Antibody edits against the GTE9 NET domain

The target is the NET domain of Arabidopsis thaliana transcription factor GTE9: ENVVDPAKRVMTDEDRLKLGKDLESLTEFPAQLINFLRDHNSNEGGIGDDEIEIDINDLSDHALFQLRDLLDEHLREIQNKK

The starting antibody Fv, numbered sequentially along each chain, is: VH: QVQLQESGPGLVKPSETLSLTCTVSGFDVSLVNWHWVRQAPGKGLEWLGVITEGGKTSYNTPFTSRLTISVDTSKNQFSLKLSSVTAADTAVYYCARDEPFVLDHWGQGTLVTVSS VL: EIVLTQSPDFQSVTPKEKVTITCRASQSVSRSLHWYQQKPDQSPKLLIKHASTLESGIPSRFSGSGSGTDFTLTINSLEAEDAATYYCQQSNNRPYTFGQGTKLEIK

The predicted pose of the binder on its target:
């Protein structure tokens, strides 16, 4: 039933922890990262733009890999610009 | 292999509602955002709107009062309804996948003609 | 709404030549600018994502550059199969918007 696709990955607990630490290390969030988090927030208050909270443990593995990729690109850009 | 296929009536009368369905295969519709884009004959691409993984919708300004995008996870489909159509809504309609913030897979498109 | 203006609208080009298409945004879109190719009677096909990342399966003669407001799609050594209309698209802000398109024909 579960045909293993080599391209399919599962986000481990260690991966989630690392992702969380990297997110906490950011001094600023790029627009794409903010937009991503908003798209995955099903809660919509009247004044919620500045207070979007999301628990990465509520995200699907697919979403977590997308977030990992967006974060990695941002971190690479920061390193290149100093 | 991700595939998207639009379906629905190709001819719609003015003032009625245009209704299209995008059937997604090879990928779970609940995992990402999904978009509708249209192209009038001989014209450029026009973004209509998106439904997000979280269930929120965002529509291009001219369509905010007429457009509804929805998802049916049990059928692995998402849909478009555009009310009160006129001849100006004649176009090829495309569904597309967001992965992320880029439309990496598109359906083949379906021509909808609005005519009496 | 962010307006994307492409240049040129149309270009007739000789095979093997280098082609440059520009896209200018009315305000910064950072790197959230993507390029699509559309051949007659076909759906658009993603070429370049995030300004400069080549989509898998796209020939290496295609490249993209830029950030902020000024972006360029380059086709090195044009092939006959590259005759198509090219669109830039931004995803930094909703509504998402497309450029008006650039049609390339082969001389």
């Amino acid at each position: 039933e579960n045909v293993v696709d080599p391209a399919k990955r599962v986000m481990t607990d260690e991966d989630r922890l690392k992702l969380g630490k990297d997110l906490e290390s950011l001094t600023e969030f790029p627009a794409q990262l903010i937009n991503f988090l908003r798209d995955h927030n099903s809660n919509e208050g009247g004044i919620g733009d500045d207070e979007i909270e999301i628990d990465i443990n509520d995200l699907s593995d697919h979403a977590l890999f997308q977030l990992r990729d967006l974060l990695d690109e941002h971190l690479r850009e920061i390193q290149n610009k100093k | 292999q991700v595939q998207l296929q639009e379906s629905g009536p190709g001819l719609v009368k003015p003032s009625e509602t245009l209704s299209l369905t995008c059937t997604v295969s090879g990928f779970d519709v609940s995992l990402v955002n999904w978009h509708w884009v249209r192209q009038a004959p001989g014209k450029g691409l026009e973004w209509l709107g998106v439904i997000t993984e979280g269930g929120k919708t965002s529509y291009n300004t001219p369509f905010t009062s007429r457009l509804t995008i929805s998802v049916d996870t049990s059928k692995n489909q998402f849909s478009l309804k555009l009310s009160s159509v006129t001849a100006a809504d004649t176009a090829v309609y495309y569904c597309a996948r967001d992965e992320p913030f880029v439309l990496d897979h598109w359906g083949q498109g379906t021509l909808v003609t609005v005519s009496s | 709404e962010i307006v994307l203006t492409q240049s040129p609208d149309f270009q007739s080009v000789t095979p093997k030549e280098k082609v440059t298409i520009t896209c200018r945004a009315s305000q910064s879109v950072s790197r959230s600018l993507h390029w699509y190719q559309q051949k007659p009677d076909q759906s658009p096909k993603l070429l370049i994502k995030h300004a400069s990342t080549l989509e898998s399966g796209i020939p290496s003669r295609f490249s993209g550059s830029g950030s902020g407001t000024d972006f360029t799609l380059t086709i090195n050594s044009l092939e006959a199969e590259d005759a198509a209309t090219y669109y830039c698209q931004q995803s930094n802000n909703r509504p998402y918007t497309f450029g008006q398109g650039t049609k390339l024909e082969i001389k």

All structures and binding outcomes here are computer predictions, not measurements.

Problem: What does heavy-chain E99T, in CDR-H3, do to the starting design?

Solution: It comes out far behind in the prediction. Glutamate hydrogen-bonds to target H62 and Q66, perhaps beyond threonine's reach, but the edited complex cannot be modelled reliably. The parent sequence, meaning the best design so far, stays unchanged.

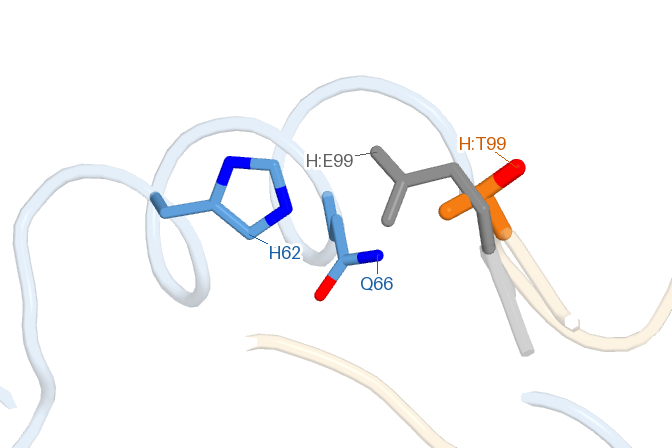
Heavy-chain E99T beside target H62 and Q66, with the old side chain gray, the new one orange and target residues blue. Only one of the repeated predictions is pictured each time, with dashes for its possible hydrogen bonds; the description keeps to bonds found in a majority of the models.

Problem: How does light-chain S91L, in CDR-L3, fare?

Solution: The prediction is level, so the edit is dropped. Serine only grazes target N35, and leucine finds no lasting partner.

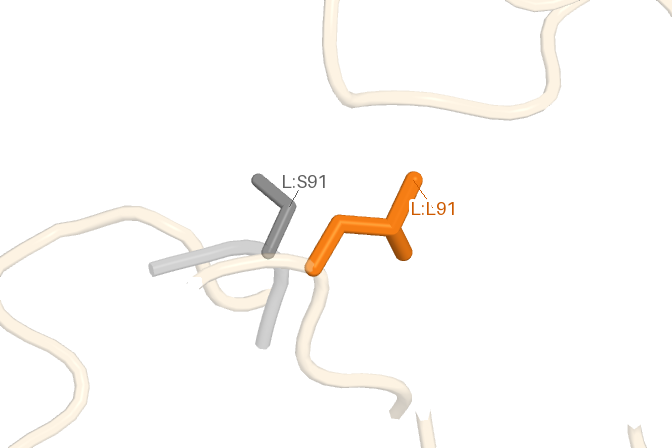
Light-chain S91L, with no target residue near enough to draw.

Problem: What about heavy-chain E99Y/F101T with light-chain S32L, in CDR-L1?

Solution: This design falls behind in the prediction. It replaces side chains that hydrogen-bond to target H62, Q66 and Q32, and a ring resting against target Q32, N35, F36 and L70. Its structure is uncertain, and no single edit can be blamed.

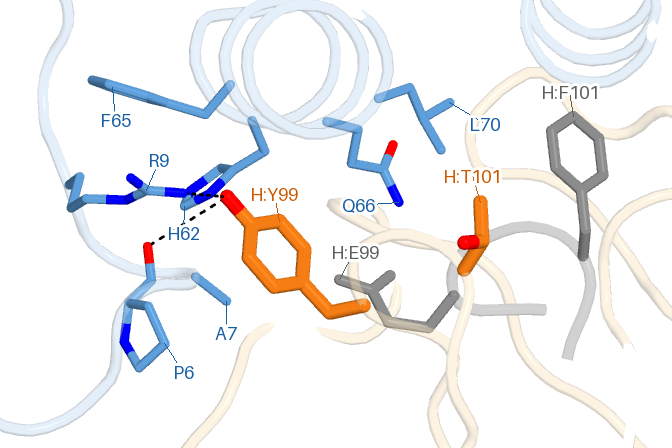
Heavy-chain E99Y/F101T near target H62, Q66 and L70.

Problem: What follows from heavy-chain K56R, in CDR-H2, with light-chain R31N/S32A?

Solution: Predicted binding hardly changes. Heavy-chain R56 repeats lysine's contacts. The light chain gives up salt bridges to target E73 and E77 and a hydrogen bond to target Q32, but light-chain H50 and T53 now reach E73, possibly compensating.

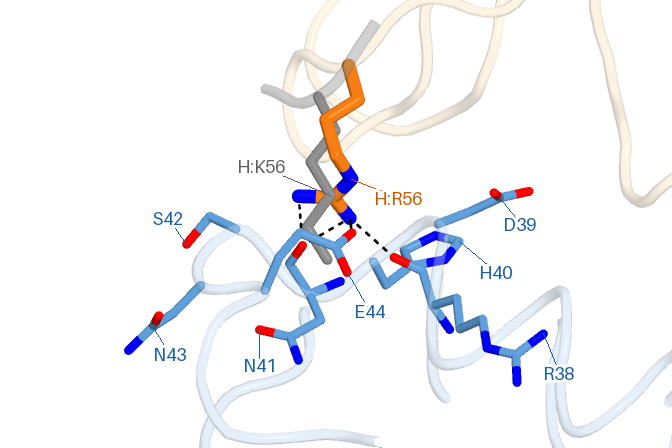
Heavy-chain K56R near target R38, N41 and E44.

Problem: How does heavy-chain E53D/G54K, in CDR-H2, compare?

Solution: It comes out ahead in the prediction and becomes the parent sequence. The shorter aspartate stays against target H40 and adds a hydrogen bond to it. Lysine loses glycine's backbone hydrogen bond with target D39, but lies along target H40, N41 and S42 and bonds to the backbone of target D58. A closer fit around this helix end may explain the gain, which belongs to the pair.

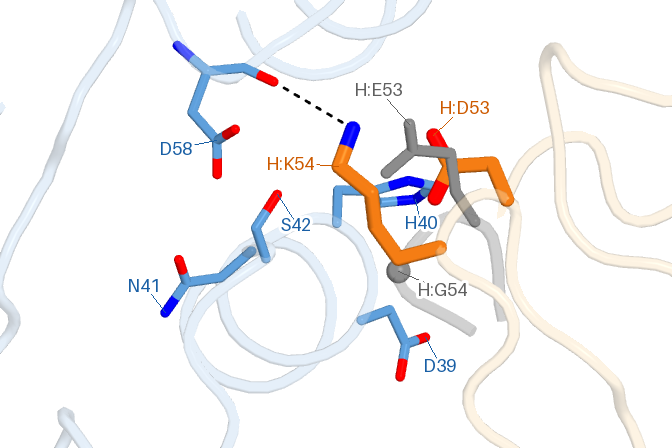
Heavy-chain E53D/G54K near target D39, H40, N41, S42 and D58.

Problem: What happens with heavy-chain F101I, in CDR-H3?

Solution: It edges slightly ahead in the prediction and is carried forward. Isoleucine keeps the ring's contacts with target Q32 and L70 but leaves N35 and F36. Elsewhere, heavy-chain L31 meets target A7 and heavy-chain K54 settles against target D58. A smaller hydrophobic side chain apparently suffices.

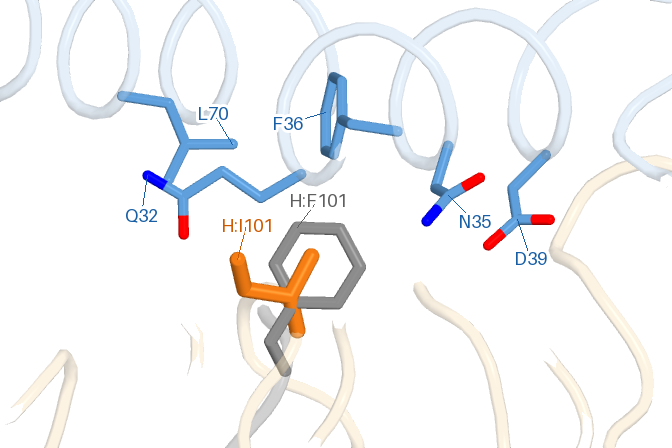
Heavy-chain F101I near target Q32, N35, F36 and L70.

Problem: What does heavy-chain K56R do alone?

Solution: It ties with the parent sequence in the prediction. Both side chains donate hydrogen bonds to the target backbone at R38 and N41, and arginine's added contact with target I47 brings no evident benefit.

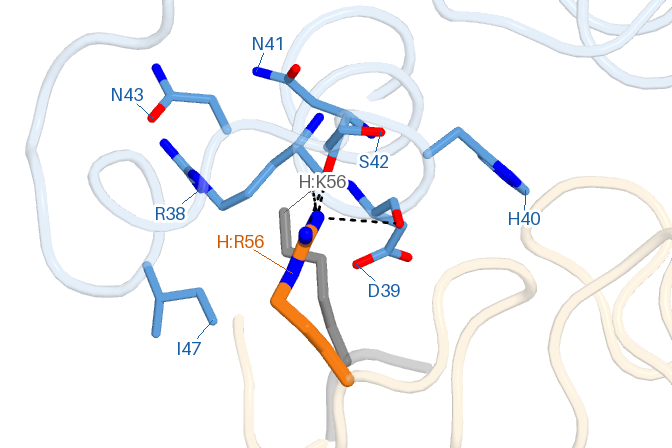
Heavy-chain K56R near target R38, N41 and I47.

Problem: How about heavy-chain T52V/K56Y, in CDR-H2, with light-chain S32T?

Solution: The prediction puts it far behind, without a dependable structure. Valine lacks the hydroxyl that bonds to the backbone of target D39, tyrosine removes the amine serving target R38, N41 and N43, and threonine may disturb serine's bond to target Q32. Any of these could contribute.

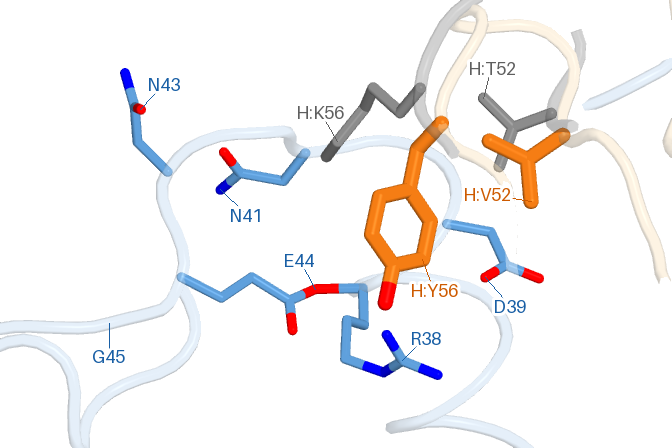
Heavy-chain T52V/K56Y near target R38, D39, N41 and N43.

Problem: Where does heavy-chain P100A, in CDR-H3, land with light-chain R31N/S32A?

Solution: It lands ahead in the prediction, and all three edits enter the parent sequence. Heavy-chain A100 loses proline's contacts with target F36 and L70, but its backbone hydrogen-bonds to target Q66, plausibly through the amide hydrogen proline lacks. Light-chain N31 trades a salt bridge with target E77 for hydrogen bonds to target Q32 and the E73 backbone, while light-chain A32 rests against Q32. Light-chain S30 and S67 now bond to target E77. The light-chain pair brought no gain earlier, so alanine 100 or the changed surroundings may matter.

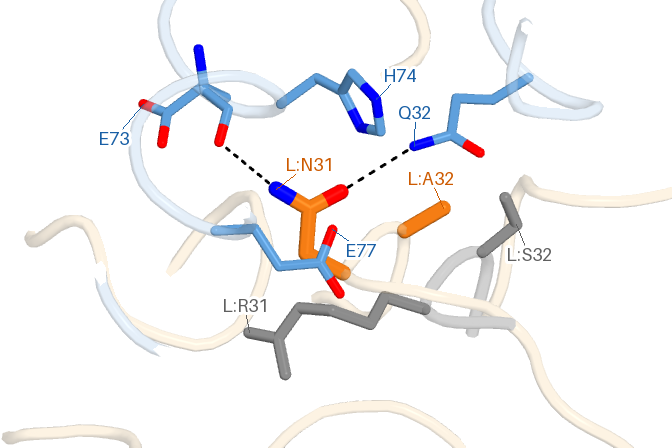
Light-chain R31N/S32A near target Q32, E73, H74 and E77.

Problem: What comes of heavy-chain I101F with light-chain N92L, in CDR-L3?

Solution: The prediction stays about even. The ring regains target N35 and F36, while heavy-chain T52 and light-chain S30 lose hydrogen bonds. Light-chain residue 92 holds target N35 through its backbone, which leucine preserves.

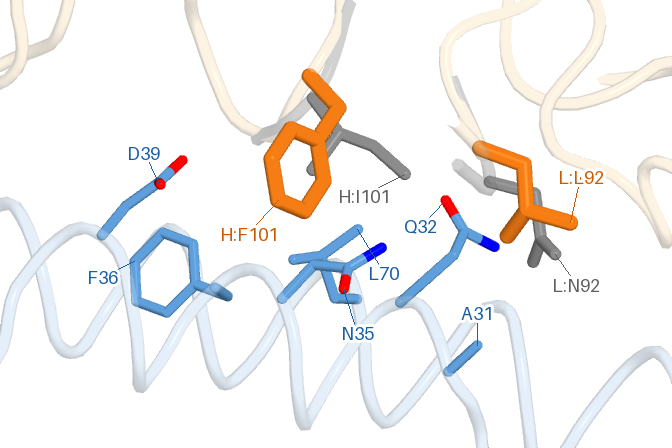
Heavy-chain I101F and light-chain N92L near target Q32, N35, F36 and L70.

Problem: And light-chain H50R/N92L, in CDR-L2 and CDR-L3?

Solution: Neither design leads in the prediction. Arginine forms a salt bridge with target E73 and leucine touches target A31, but lost hydrogen bonds to target D39 and E77 may offset this.

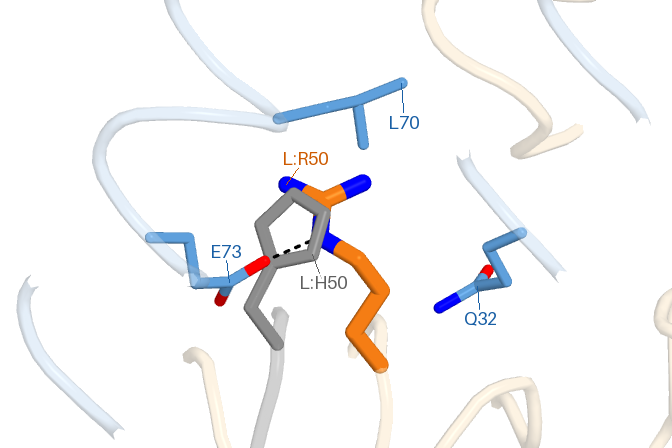
Light-chain H50R near target Q32, L70 and E73.

Problem: How does heavy-chain K54R do with light-chain A32K?

Solution: It draws level in the prediction. Arginine bonds to the target backbone at H40 and D58, and lysine still touches target Q32. However, light-chain N31 and T53 lose their hydrogen bonds, perhaps crowded by the lysine.

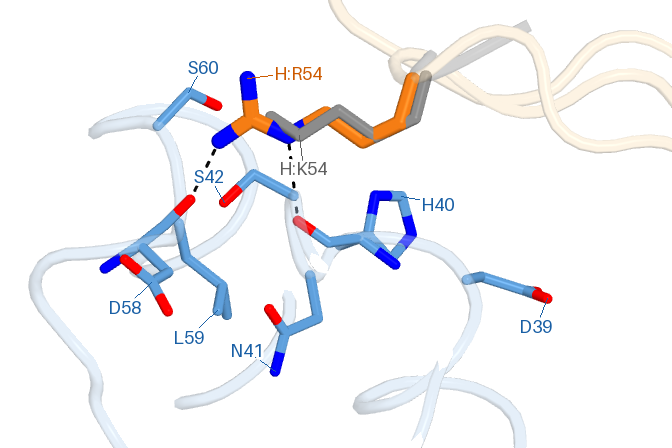
Heavy-chain K54R near target H40, N41, S42 and D58.

Problem: What if heavy-chain K56R/I101F joins light-chain N92L?

Solution: The combination comes out behind in the prediction. Despite a salt bridge from arginine to target E44, the antibody shifts and heavy-chain T52 lets go of target D39. Each edit is tolerated in other designs, suggesting that the cost lies in combining them.

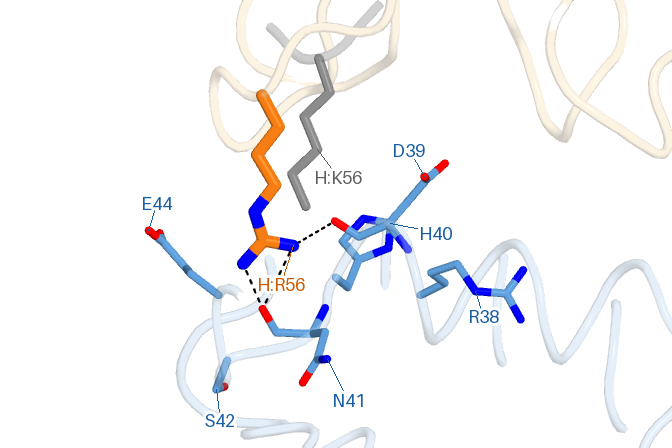
Heavy-chain K56R near target D39, N41 and E44.

Problem: What about just heavy-chain K56R and light-chain N92L?

Solution: This pair roughly matches the parent sequence in the prediction. Arginine pairs with target E44 and leucine keeps the backbone bond to target N35, while heavy-chain T52 and light-chain S30 lose hydrogen bonds.

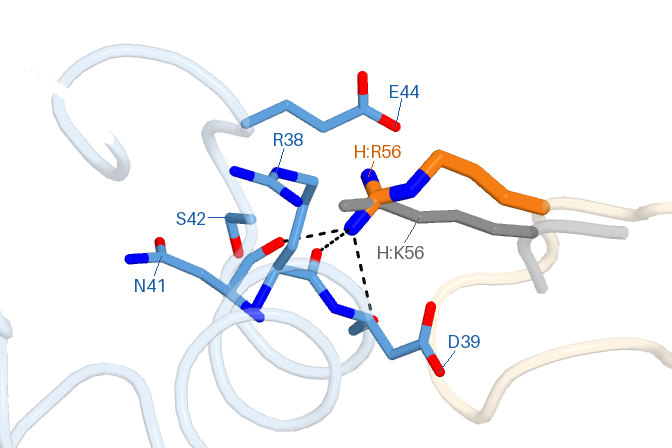
Heavy-chain K56R near target R38, D39, N41 and E44.

Problem: How does heavy-chain K56R alone affect this parent sequence?

Solution: The prediction is essentially unmoved. Arginine gains target E44 and the backbone of target D39, but heavy-chain T52 loses its bond to that backbone, suggesting an even exchange.

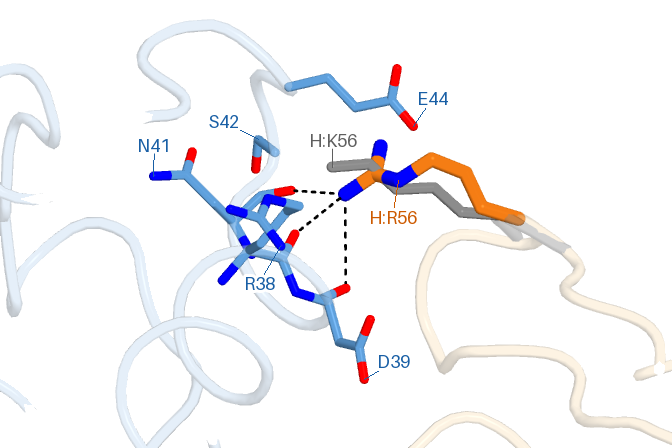
Heavy-chain K56R beside target D39, N41 and E44.

Problem: What does heavy-chain E99D/I101L do?

Solution: It finishes level in the prediction. The shorter aspartate loses the hydrogen bond to target H62 and scarcely reaches target Q66. Leucine keeps target Q32 and L70 and adds F36, which may make up the difference.

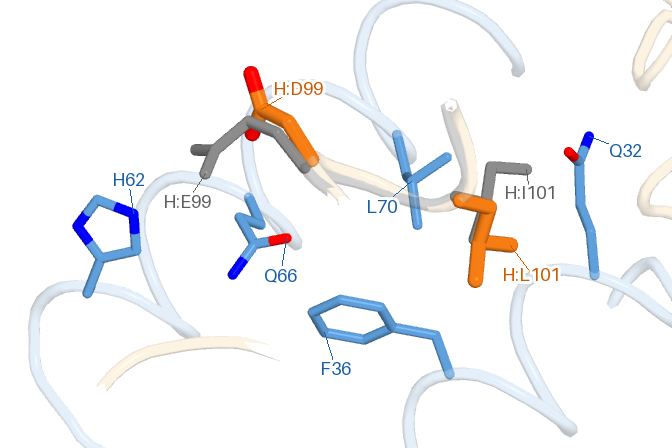
Heavy-chain E99D/I101L near target Q32, F36, H62, Q66 and L70.

Problem: How does light-chain N31Q/R94H, in CDR-L1 and CDR-L3, turn out?

Solution: Predicted binding is about the same. Glutamine loses asparagine's hydrogen bonds but stays against target E77, and histidine replaces the salt bridge to target D39 with a hydrogen bond. The contacts do not clearly explain this tolerance.

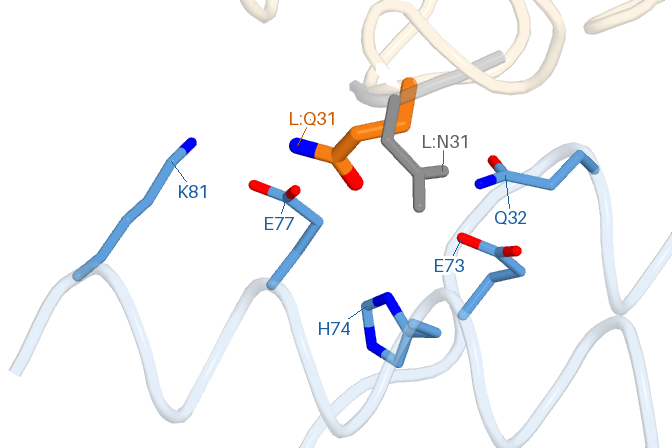
Light-chain N31Q near target Q32, E73 and E77.

Problem: What results from heavy-chain K56R/E99Y/I101F?

Solution: It runs even in the prediction and is not kept. Tyrosine lies against target P6, A7 and Q66 and hydrogen-bonds to target D69 and the F65 backbone. Arginine reaches target E44, and phenylalanine regains target N35 and F36. Lost contacts with target H62 may cancel these additions.

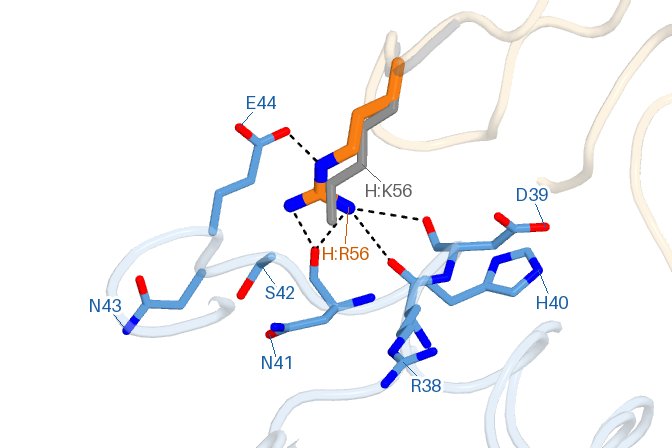
Heavy-chain K56R among target R38, D39, N41 and E44.

The best design carries heavy-chain E53D/G54K/P100A/F101I and light-chain R31N/S32A. It comes out far ahead of the start in the prediction, with an interface modelled at moderate confidence: VH: QVQLQESGPGLVKPSETLSLTCTVSGFDVSLVNWHWVRQAPGKGLEWLGVITDKGKTSYNTPFTSRLTISVDTSKNQFSLKLSSVTAADTAVYYCARDEAIVLDHWGQGTLVTVSS VL: EIVLTQSPDFQSVTPKEKVTITCRASQSVSNALHWYQQKPDQSPKLLIKHASTLESGIPSRFSGSGSGTDFTLTINSLEAEDAATYYCQQSNNRPYTFGQGTKLEIK

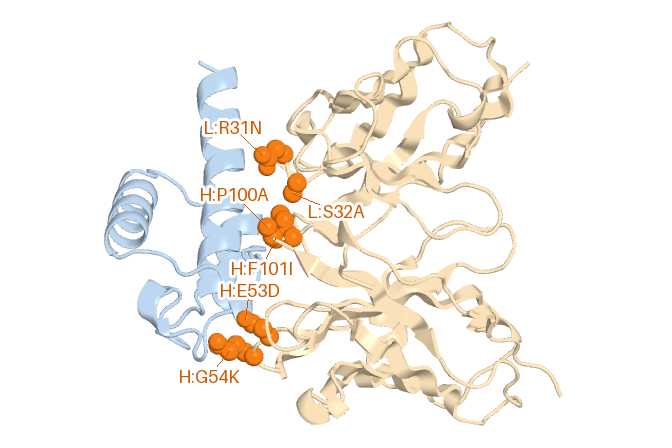
The final complex, with the target pale blue, the binder pale orange and side chains that differ from the start as orange spheres.

The predictions favor a polar CDR-H2 against target residues 38 to 42: heavy-chain T52 and K56 bonding to the backbone, D53 bonding to target H40, and K54 lying alongside. Heavy-chain N33 and light-chain R94 hold target D39. In CDR-H3, they favor glutamate at 99 facing target H62, alanine at 100 by target Q66, and a medium hydrophobic side chain at 101 against target Q32 and L70. In that setting, compact, neutral light-chain N31 and A32 suit target Q32, with nearby hydroxyls bonding to target E73 and E77.

The predictions disfavor threonine at heavy-chain 99, although aspartate and tyrosine can be tolerated alongside other edits. They also count against the combinations that replace heavy-chain T52 and K56 together or put threonine at heavy-chain 101. Extra arginines add contacts but bring no predicted gain.